# Editing a minibinder against an actinomycete protein

The target is the mycothiol-dependent maleylpyruvate isomerase metal-binding domain-containing protein from Actinomycetes.

Target sequence: MNEFAGTWDRHAAPLAEVVHAVTDWDAASPCEGWSAADVLDHLMQTHRDFVIRHGREIPLVPGSPAEQWDHHAAAMAALVRDEAFVHTPVDTPFGESTVGQVLLDFYGMDLLVHRWDLATSQGADHRLGEDELAEVDAAVDGYGEAAYGPGVFNRPAEVPAGASRQQQVLARTGRRA

Starting minibinder sequence: MIKELLEKIEKAPGPEFLPRIIAEVLAAEEVDPEAKKLKKRLKEVIDENVSEEKLKKIWKEEL

A model of the two together, with the target as the first chain:
């Protein structure tokens, strides 16, 4: 299994469990103005847009949000295993990359943070692993000043005294864990 | 600085690069008001490349 598929699966598999646990798709999420359904739709739409720009597609299917996600996740799992797709060079304004690397850099992290958003919309005390928390920290560090630009993260949330590791890390993304 | 930012806007291969470019233009405007001119081109690029209507609105409203 190539490095892109391994990393993608590591984030996508736990999200599937959260998706199948949702009981109220109209519930408000931590993302202001977004329901649980909106969070999932955002993920699927941005993935579809990305793969279309790179010559592939993920058809829309009817069904419950969980059924739509299952179809979507299977399509993405196949795409990250497509060696020609993931190794296609991409020349970016910030340096050379590949389709697989751009996917992970921008959409892999979304799988992680929005997993917490979706679980939290249902009232769950969702726990991220230490490796996952380190990835969020690294992403915020890597964005620098841009982390708080439009459409990225809200300004850092307050961190209470004695806050857990997760509370500290998610606060950097504007989330009250 | 303005010429370099315009190049980034024109060469971005997809909208995933736009949040950083938007942040750089906004920061540049703090030092050089002429950077404001780039906002029109950014709005056009957002309209051409972003399909998600909620995201499109968010980004354009910041500009």
């Amino acid at each position: 299994m190539n490095e892109f598929a391994g990393t993608w699966d590591r984030h996508a598999a736990p999200l599937a469990e959260v998706v199948h646990a949702v009981t109220d798709w109209d519930a408000a999420s931590p993302c202001e103005g977004w329901s649980a359904a909106d969070v999932l739709d955002h993920l699927m739409q941005t993935h579809r847009d990305f793969v279309i720009r790179h010559g592939r597609e993920i058809p829309l299917v009817p069904g419950s949000p969980a059924e739509q996600w299952d179809h979507h996740a299977a399509a993405m799992a196949a795409l990250v295993r497509d060696e020609a797709f993931v190794h296609t060079p991409v020349d970016t304004p910030f340096g050379e990359s590949t389709v697989g690397q751009v996917l992970l850099d921008f959409y892999g992290m979304d799988l992680l943070v929005h997993r917490w958003d979706l679980a939290t919309s249902q009232g769950a005390d969702h726990r991220l692993g230490e490796d996952e928390l380190a990835e969020v920290d690294a992403a915020v560090d890597g964005y620098g000043e841009a982390a708080y630009g439009p459409g990225v993260f809200n300004r850092p949330a307050e961190v209470p005294a004695g806050a857990s590791r997760q509370q500290q890390v998610l606060a950097r993304t504007g989330r009250r864990a | 600085m303005i010429k370099e930012l315009l190049e980034k806007i024109e060469k971005a291969p997809g909208p995933e690069f736009l949040p950083r470019i938007i942040a750089e233009v906004l920061a540049a405007e703090e030092v050089d008001p002429e950077a404001k001119k780039l906002k029109k081109r950014l709005k056009e690029v957002i309209d051409e490349n972003v399909s998600e209507e909620k995201l499109k609105k968010i980004w354009k409203e910041e500009l």

Every structure and every change in binding here comes from computation, not measurement.

## Design 1: alanine 12 and proline 15 to phenylalanine

Both edits fall in the loop after the binder's first helix. Ala12 only grazes the target's Pro93, while Pro15 rests against the target's Arg53.

The pair outperforms the starting design in silico and becomes the running best. Phe12 lies against target residues Asp91, Thr92 and Pro93, and Phe15 reaches His42, Thr46 and Tyr107. Elsewhere, the binder's Ser51, Glu52 and Lys54 gain contacts, while its Lys8 and Pro13 lose some. The rings probably bury more surface, though neither edit can be credited alone.

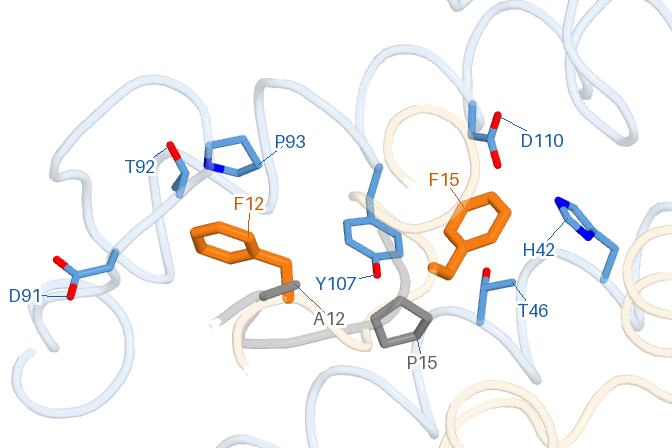
Alanine 12 and proline 15 to phenylalanine, with old side chains gray, new ones orange, and target residues including His42, Pro93 and Tyr107 blue. Here and below, any dashes link polar atoms that lie close in one sampled model; the discussion ignores those that don't recur across predictions.

## Design 2: serine 51 to tyrosine

Ser51, in the loop before the binder's fourth helix, hydrogen bonds to the target's Asp49 through both side chain and backbone.

The modelled interaction gets much weaker, so serine stays. Tyr51 hardly meets Asp49, and the binder's Lys54 loses a hydrogen bond to the target's Gly33 while gaining contact with Trp34. Tyrosine also has a hydroxyl, but likely holds it too far from the backbone to replace serine's.

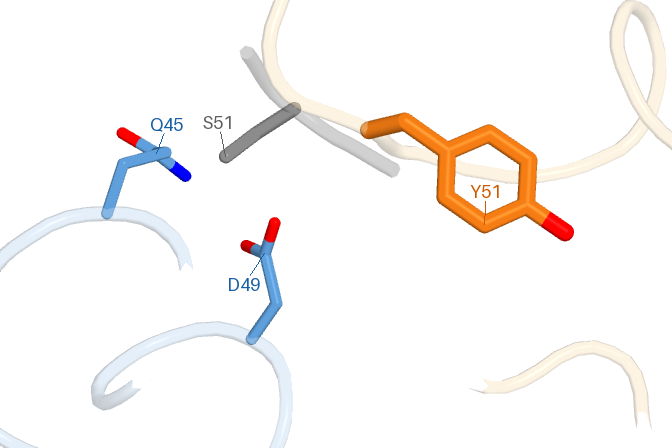
Serine 51 to tyrosine, beside the target's Gln45 and Asp49.

## Design 3: tryptophan 59 to phenylalanine

From the binder's fourth helix, Trp59 leans on the target's Pro150 and hydrogen bonds to its backbone.

This edit is computed to be strongly unfavorable and is dropped. The binder can no longer be placed reliably on the target. Phenylalanine is smaller and lacks the indole NH, so a lost hydrogen bond and poorer cover for the proline are plausible causes.

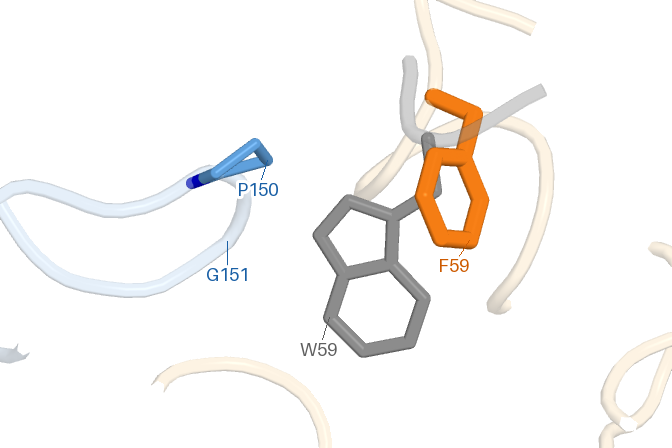
Tryptophan 59 to phenylalanine, with the target's Pro150 and Gly151.

## Design 4: glutamate 53 to isoleucine

Glu53 sits early in the binder's fourth helix and just brushes the target's Gln45.

Predicted binding is essentially unchanged, and the running best keeps glutamate. Ile53 is equally peripheral. The binder's Glu52 loses its hydrogen bonds, while new contacts form with the target's Trp34, Thr46 and Gly151. These shifts may roughly cancel.

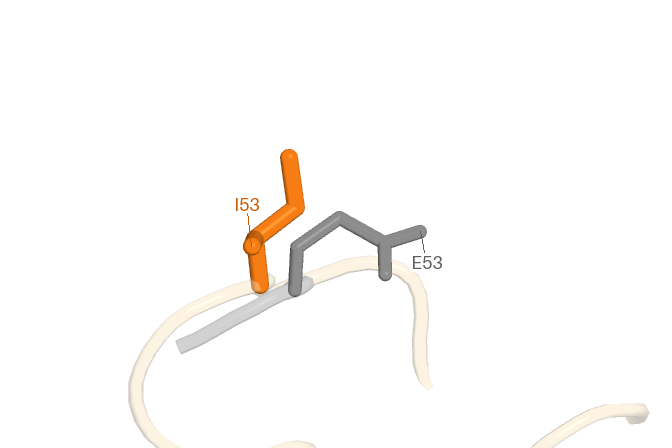
Glutamate 53 to isoleucine, with no target residue near enough to draw.

## Design 5: asparagine 49 to proline

Asn49, in the binder's third helix, makes only glancing contact with the target's Asp49 and Arg53.

The design underperforms badly in silico and is set aside. No dependable binding arrangement emerges, which the slight original contacts do not explain. Proline lacks a backbone NH and restricts backbone angles, so it may distort the helix and the loop that follows.

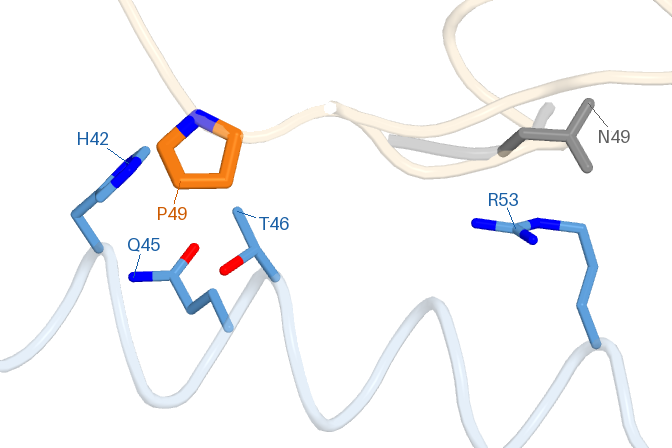
Asparagine 49 to proline, overlaid on the earlier pose near the target's His42, Gln45, Thr46 and Arg53.

## Design 6: glutamate 16 to tyrosine

In the binder's first loop, Glu16 nestles among target residues Phe50, Val102, Phe106 and Tyr107. It forms a salt bridge with the target's Arg53 and a hydrogen bond to Tyr107.

The predicted effect is sharply negative, and the edit is discarded. The binder's position becomes uncertain. Although the surroundings are rich in aromatics, a bulky, neutral ring probably fits poorly, and it cannot supply the salt bridge.

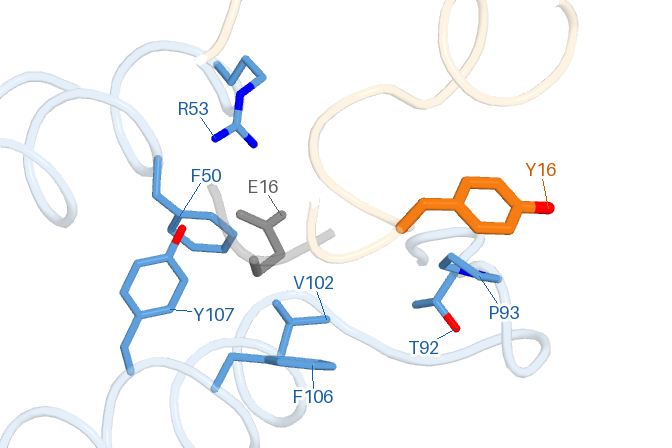
Glutamate 16 to tyrosine, overlaid on the earlier pose among target residues including Phe50, Arg53, Phe106 and Tyr107.

## Design 7: phenylalanine 17 to histidine

Phe17 begins the binder's second helix, with its ring against the target's Thr92, Pro93 and Phe106.

With histidine, the binder is predicted to bind far more weakly, so Phe17 remains. The prediction settles on no trustworthy complex. A smaller, more polar ring is likely a poor match for this largely nonpolar patch.

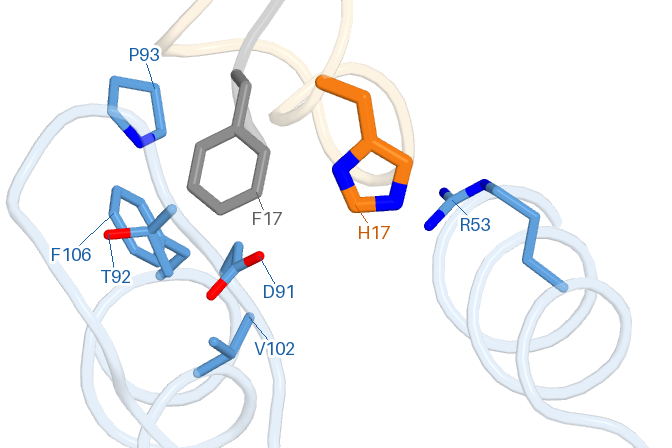
Phenylalanine 17 to histidine, superimposed on the earlier pose by the target's Thr92, Pro93 and Phe106.

## Design 8: glutamate 16 to lysine

This edit reverses the charge of the binder's Glu16, the loop residue paired with the target's Arg53 and Tyr107.

The change is computed to be highly unfavorable, and glutamate is retained. There is no reliable bound structure to inspect, but lysine would presumably repel Arg53. Together with the tyrosine result, this suggests that the site favors a negative charge.

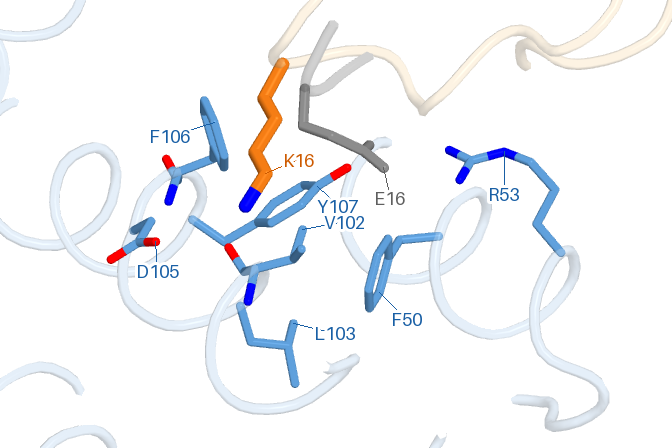
Glutamate 16 to lysine, superimposed on the earlier pose with target residues including Phe50, Arg53 and Tyr107.

## Design 9: arginine 20 to phenylalanine

In the running best, Arg20 extends from the binder's second helix to touch the target's Phe94.

The modelled interaction gets stronger, making this the running best, with Phe12 and Phe15 carried along. Phe20 keeps the Phe94 contact and adds the target's Phe106, Tyr143 and Ala146. A hydrophobic ring probably suits this aromatic cluster better than a charged group that is costly to remove from water.

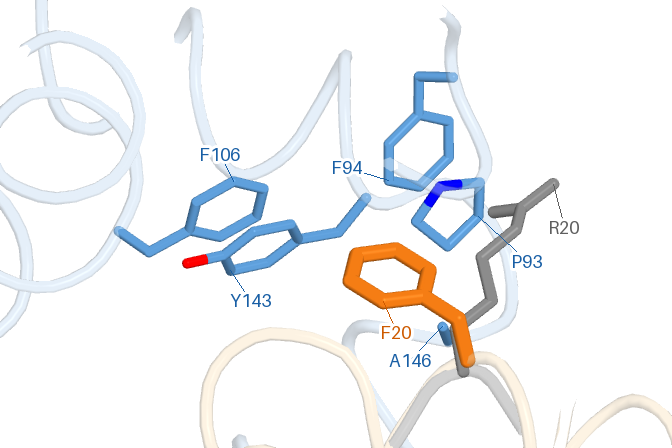
Arginine 20 to phenylalanine, amid the target's Pro93, Phe94, Phe106, Tyr143 and Ala146.

## Design 10: phenylalanine 12 to proline and phenylalanine 20 to arginine

The binder's loop residue Phe12 covers the target's Asp91, Thr92 and Pro93. Its helical Phe20 meets the target's Phe94, Phe106, Tyr143 and Ala146.

Together the edits underperform by a wide margin in silico, and neither is kept. The binder has no convincing placement. Restoring arginine presumably gives up the gain from design 9, but design 1 docks with Arg20 and differs from this one only at position 12. That implicates proline, which may both remove useful surface and bend the loop.

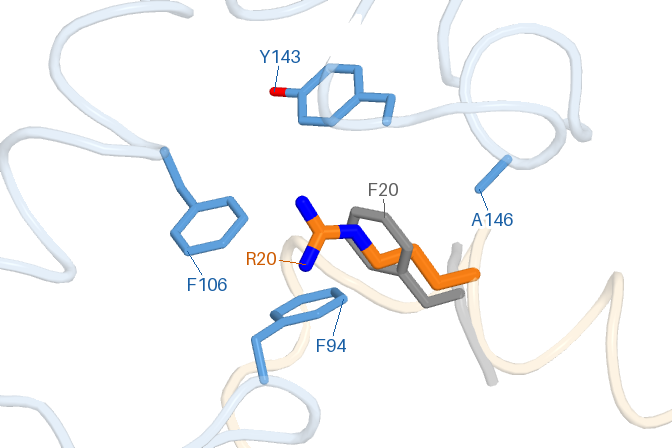
Phenylalanine 20 to arginine, overlaid on the earlier pose beside the target's Phe94, Phe106, Tyr143 and Ala146.

## Design 11: lysine 54 to isoleucine and leucine 55 to tyrosine

Both positions belong to the binder's fourth helix. Lys54 forms a salt bridge with the target's Asp38 and a hydrogen bond to its Gly33 backbone, while Leu55 skims the target's His42 and Gly151.

The predicted effect is negative, so the running best stands. Ile54 now contacts the target's Gln45, Thr46 and Asp49, and Tyr55 finds no consistent partner. The binder's Lys57 and Ile58 gain contacts, but its Ser51 loses its hydrogen bonds and its Phe15 leaves the target's His42. Lost polar interactions may outweigh the new packing, though the two edits cannot be separated.

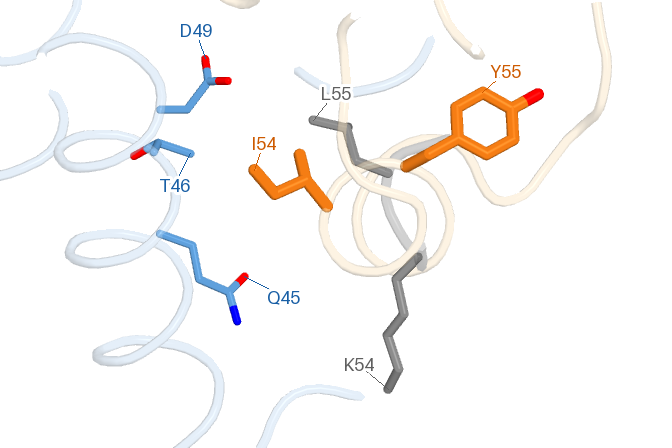
Lysine 54 to isoleucine and leucine 55 to tyrosine, with the old binder overlaid on the new pose near the target's Gln45, Thr46 and Asp49.

## Design 12: phenylalanine 15 to tryptophan

Phe15, in the first loop of the running best, sits against target residues His42, Thr46, Tyr107 and Asp110.

This design is predicted to bind much more weakly and is not carried forward. Trp15 hydrogen bonds to the target's Asp49, and the binder shifts. Some new contacts form, but its Phe12 comes away from the target's Thr92 and Pro93. The larger ring probably cannot fit where phenylalanine does.

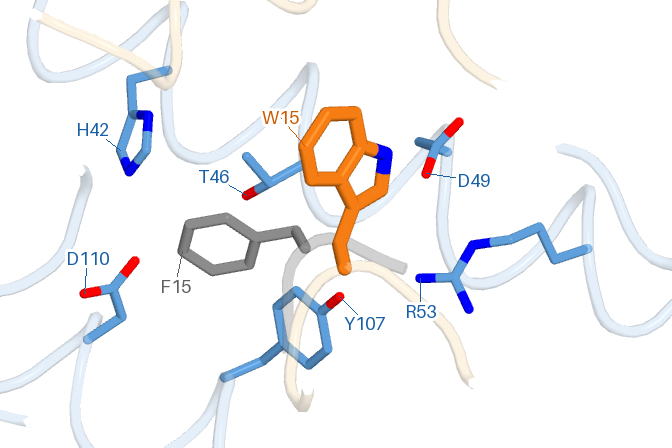
Phenylalanine 15 to tryptophan, with target residues including His42, Thr46, Asp49 and Tyr107.

## Design 13: phenylalanines 12 and 20 to tyrosine

Each edit adds a hydroxyl to a binder ring. Phe12 lies along the target loop from Asp91 to Pro93, and Phe20 occupies the cluster around the target's Phe106 and Tyr143.

In silico the result is about even, and both phenylalanines stay. Tyr12 hydrogen bonds to the target's Thr92 backbone but gives up Asp91, while Tyr20 keeps the same neighbors. Both sites seem to have room for a hydroxyl, and the new bond may merely repay the cost of shedding water.

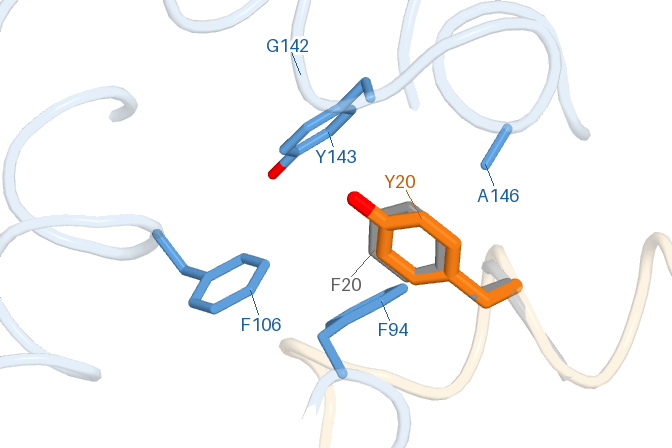
Phenylalanine 20 to tyrosine, among the target's Phe94, Phe106, Gly142, Tyr143 and Ala146.

## Design 14: phenylalanine 15 to aspartate

Here a short acid replaces the binder's loop ring that touches the target's His42, Thr46, Tyr107 and Asp110.

The modelled interaction gets far weaker, and Phe15 is kept. How this variant would dock is unclear. Aspartate offers little nonpolar surface and may be repelled by the target's nearby Asp49 and Asp110.

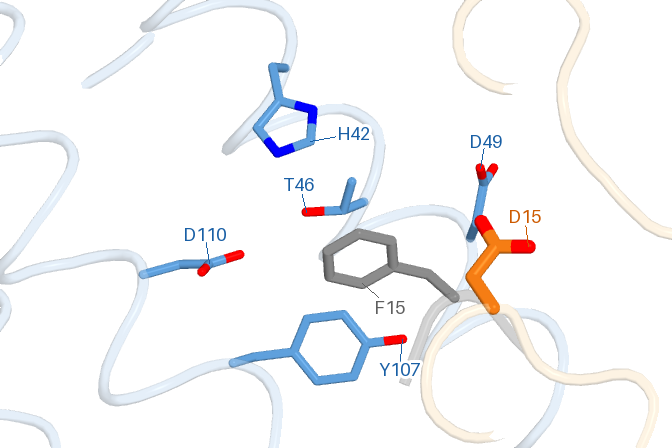
Phenylalanine 15 to aspartate, near the target's His42, Thr46, Asp49, Tyr107 and Asp110.

## Design 15: phenylalanine 17 to leucine

The binder's Phe17 presses on the target's Thr92, Pro93 and Phe106 from the second helix. Leucine is likewise hydrophobic, but branched.

The swap is computed to be very unfavorable, leaving the running best unchanged. It yields no well-defined complex. Since histidine fares similarly, the site appears to need phenylalanine's combination of size, flatness and nonpolar character.

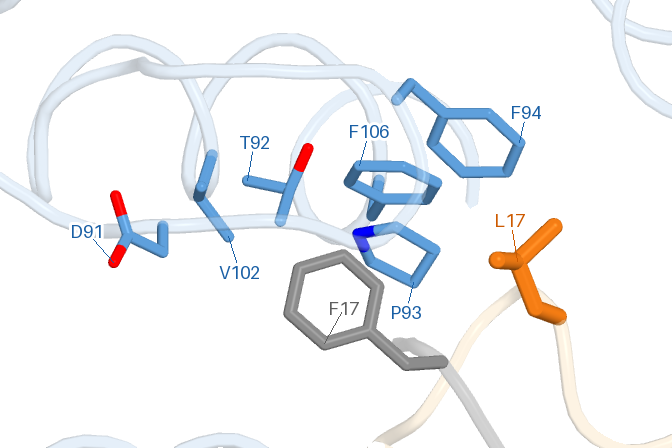
Phenylalanine 17 to leucine, overlaid on the earlier pose with target residues including Thr92, Pro93, Phe94 and Phe106.

## Design 16: glutamate 52 to aspartate

Glu52, in the loop before the binder's fourth helix, touches the target's His42 and Gln45. It hydrogen bonds to the histidine and, through its own backbone, to the glutamine.

The design is predicted to bind more tightly and becomes the running best. Asp52 preserves those hydrogen bonds with less packing against Gln45, and the binder's Lys54 gains contact with the target's Trp34. That contact also appears in designs 2 and 4, so it is not a sufficient explanation. The shorter acid may simply lose less flexibility on binding.

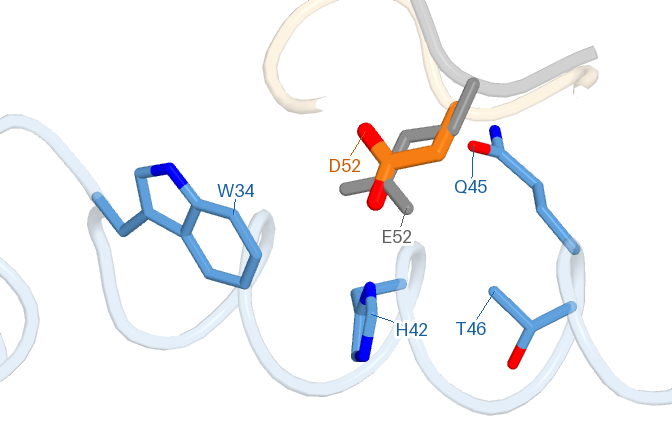
Glutamate 52 to aspartate, beside the target's Trp34, His42, Gln45 and Thr46.

## The final design

Design 16 is the overall best and far outperforms the start in silico. It carries alanine 12, proline 15 and arginine 20 to phenylalanine, plus glutamate 52 to aspartate.

Final sequence: MIKELLEKIEKFPGFEFLPFIIAEVLAAEEVDPEAKKLKKRLKEVIDENVSDEKLKKIWKEEL

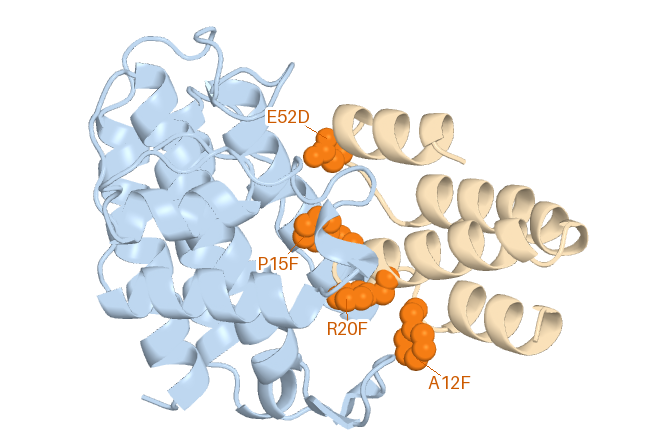
The whole final complex, with the target pale blue, the binder pale orange and side chains that differ from the start as orange spheres.

## What this target wants from a binder

The predictions favor aromatic rings at binder positions 12, 15, 17 and 20, covering the target's Asp91 to Phe94 loop and neighboring helices. Phenylalanine is the preferred residue among those tried at 15 and 17, while 12 and 20 jointly tolerate tyrosine. Tryptophan is favored at 59, where it both covers and hydrogen bonds to the target's Pro150.

They also favor precisely placed polar groups: glutamate at 16 for the target's Arg53, serine at 51 for its Asp49, and aspartate at 52 for its His42. Lysine at 54, facing the target's Asp38, looks worth keeping, though it is only tested in a paired edit.

The computed results argue against proline at 12 or 49, oversized replacements at 15 or 51, an acid at 15, and removing the negative charge at 16. They also discourage seemingly conservative trims to the rings at 17 and 59.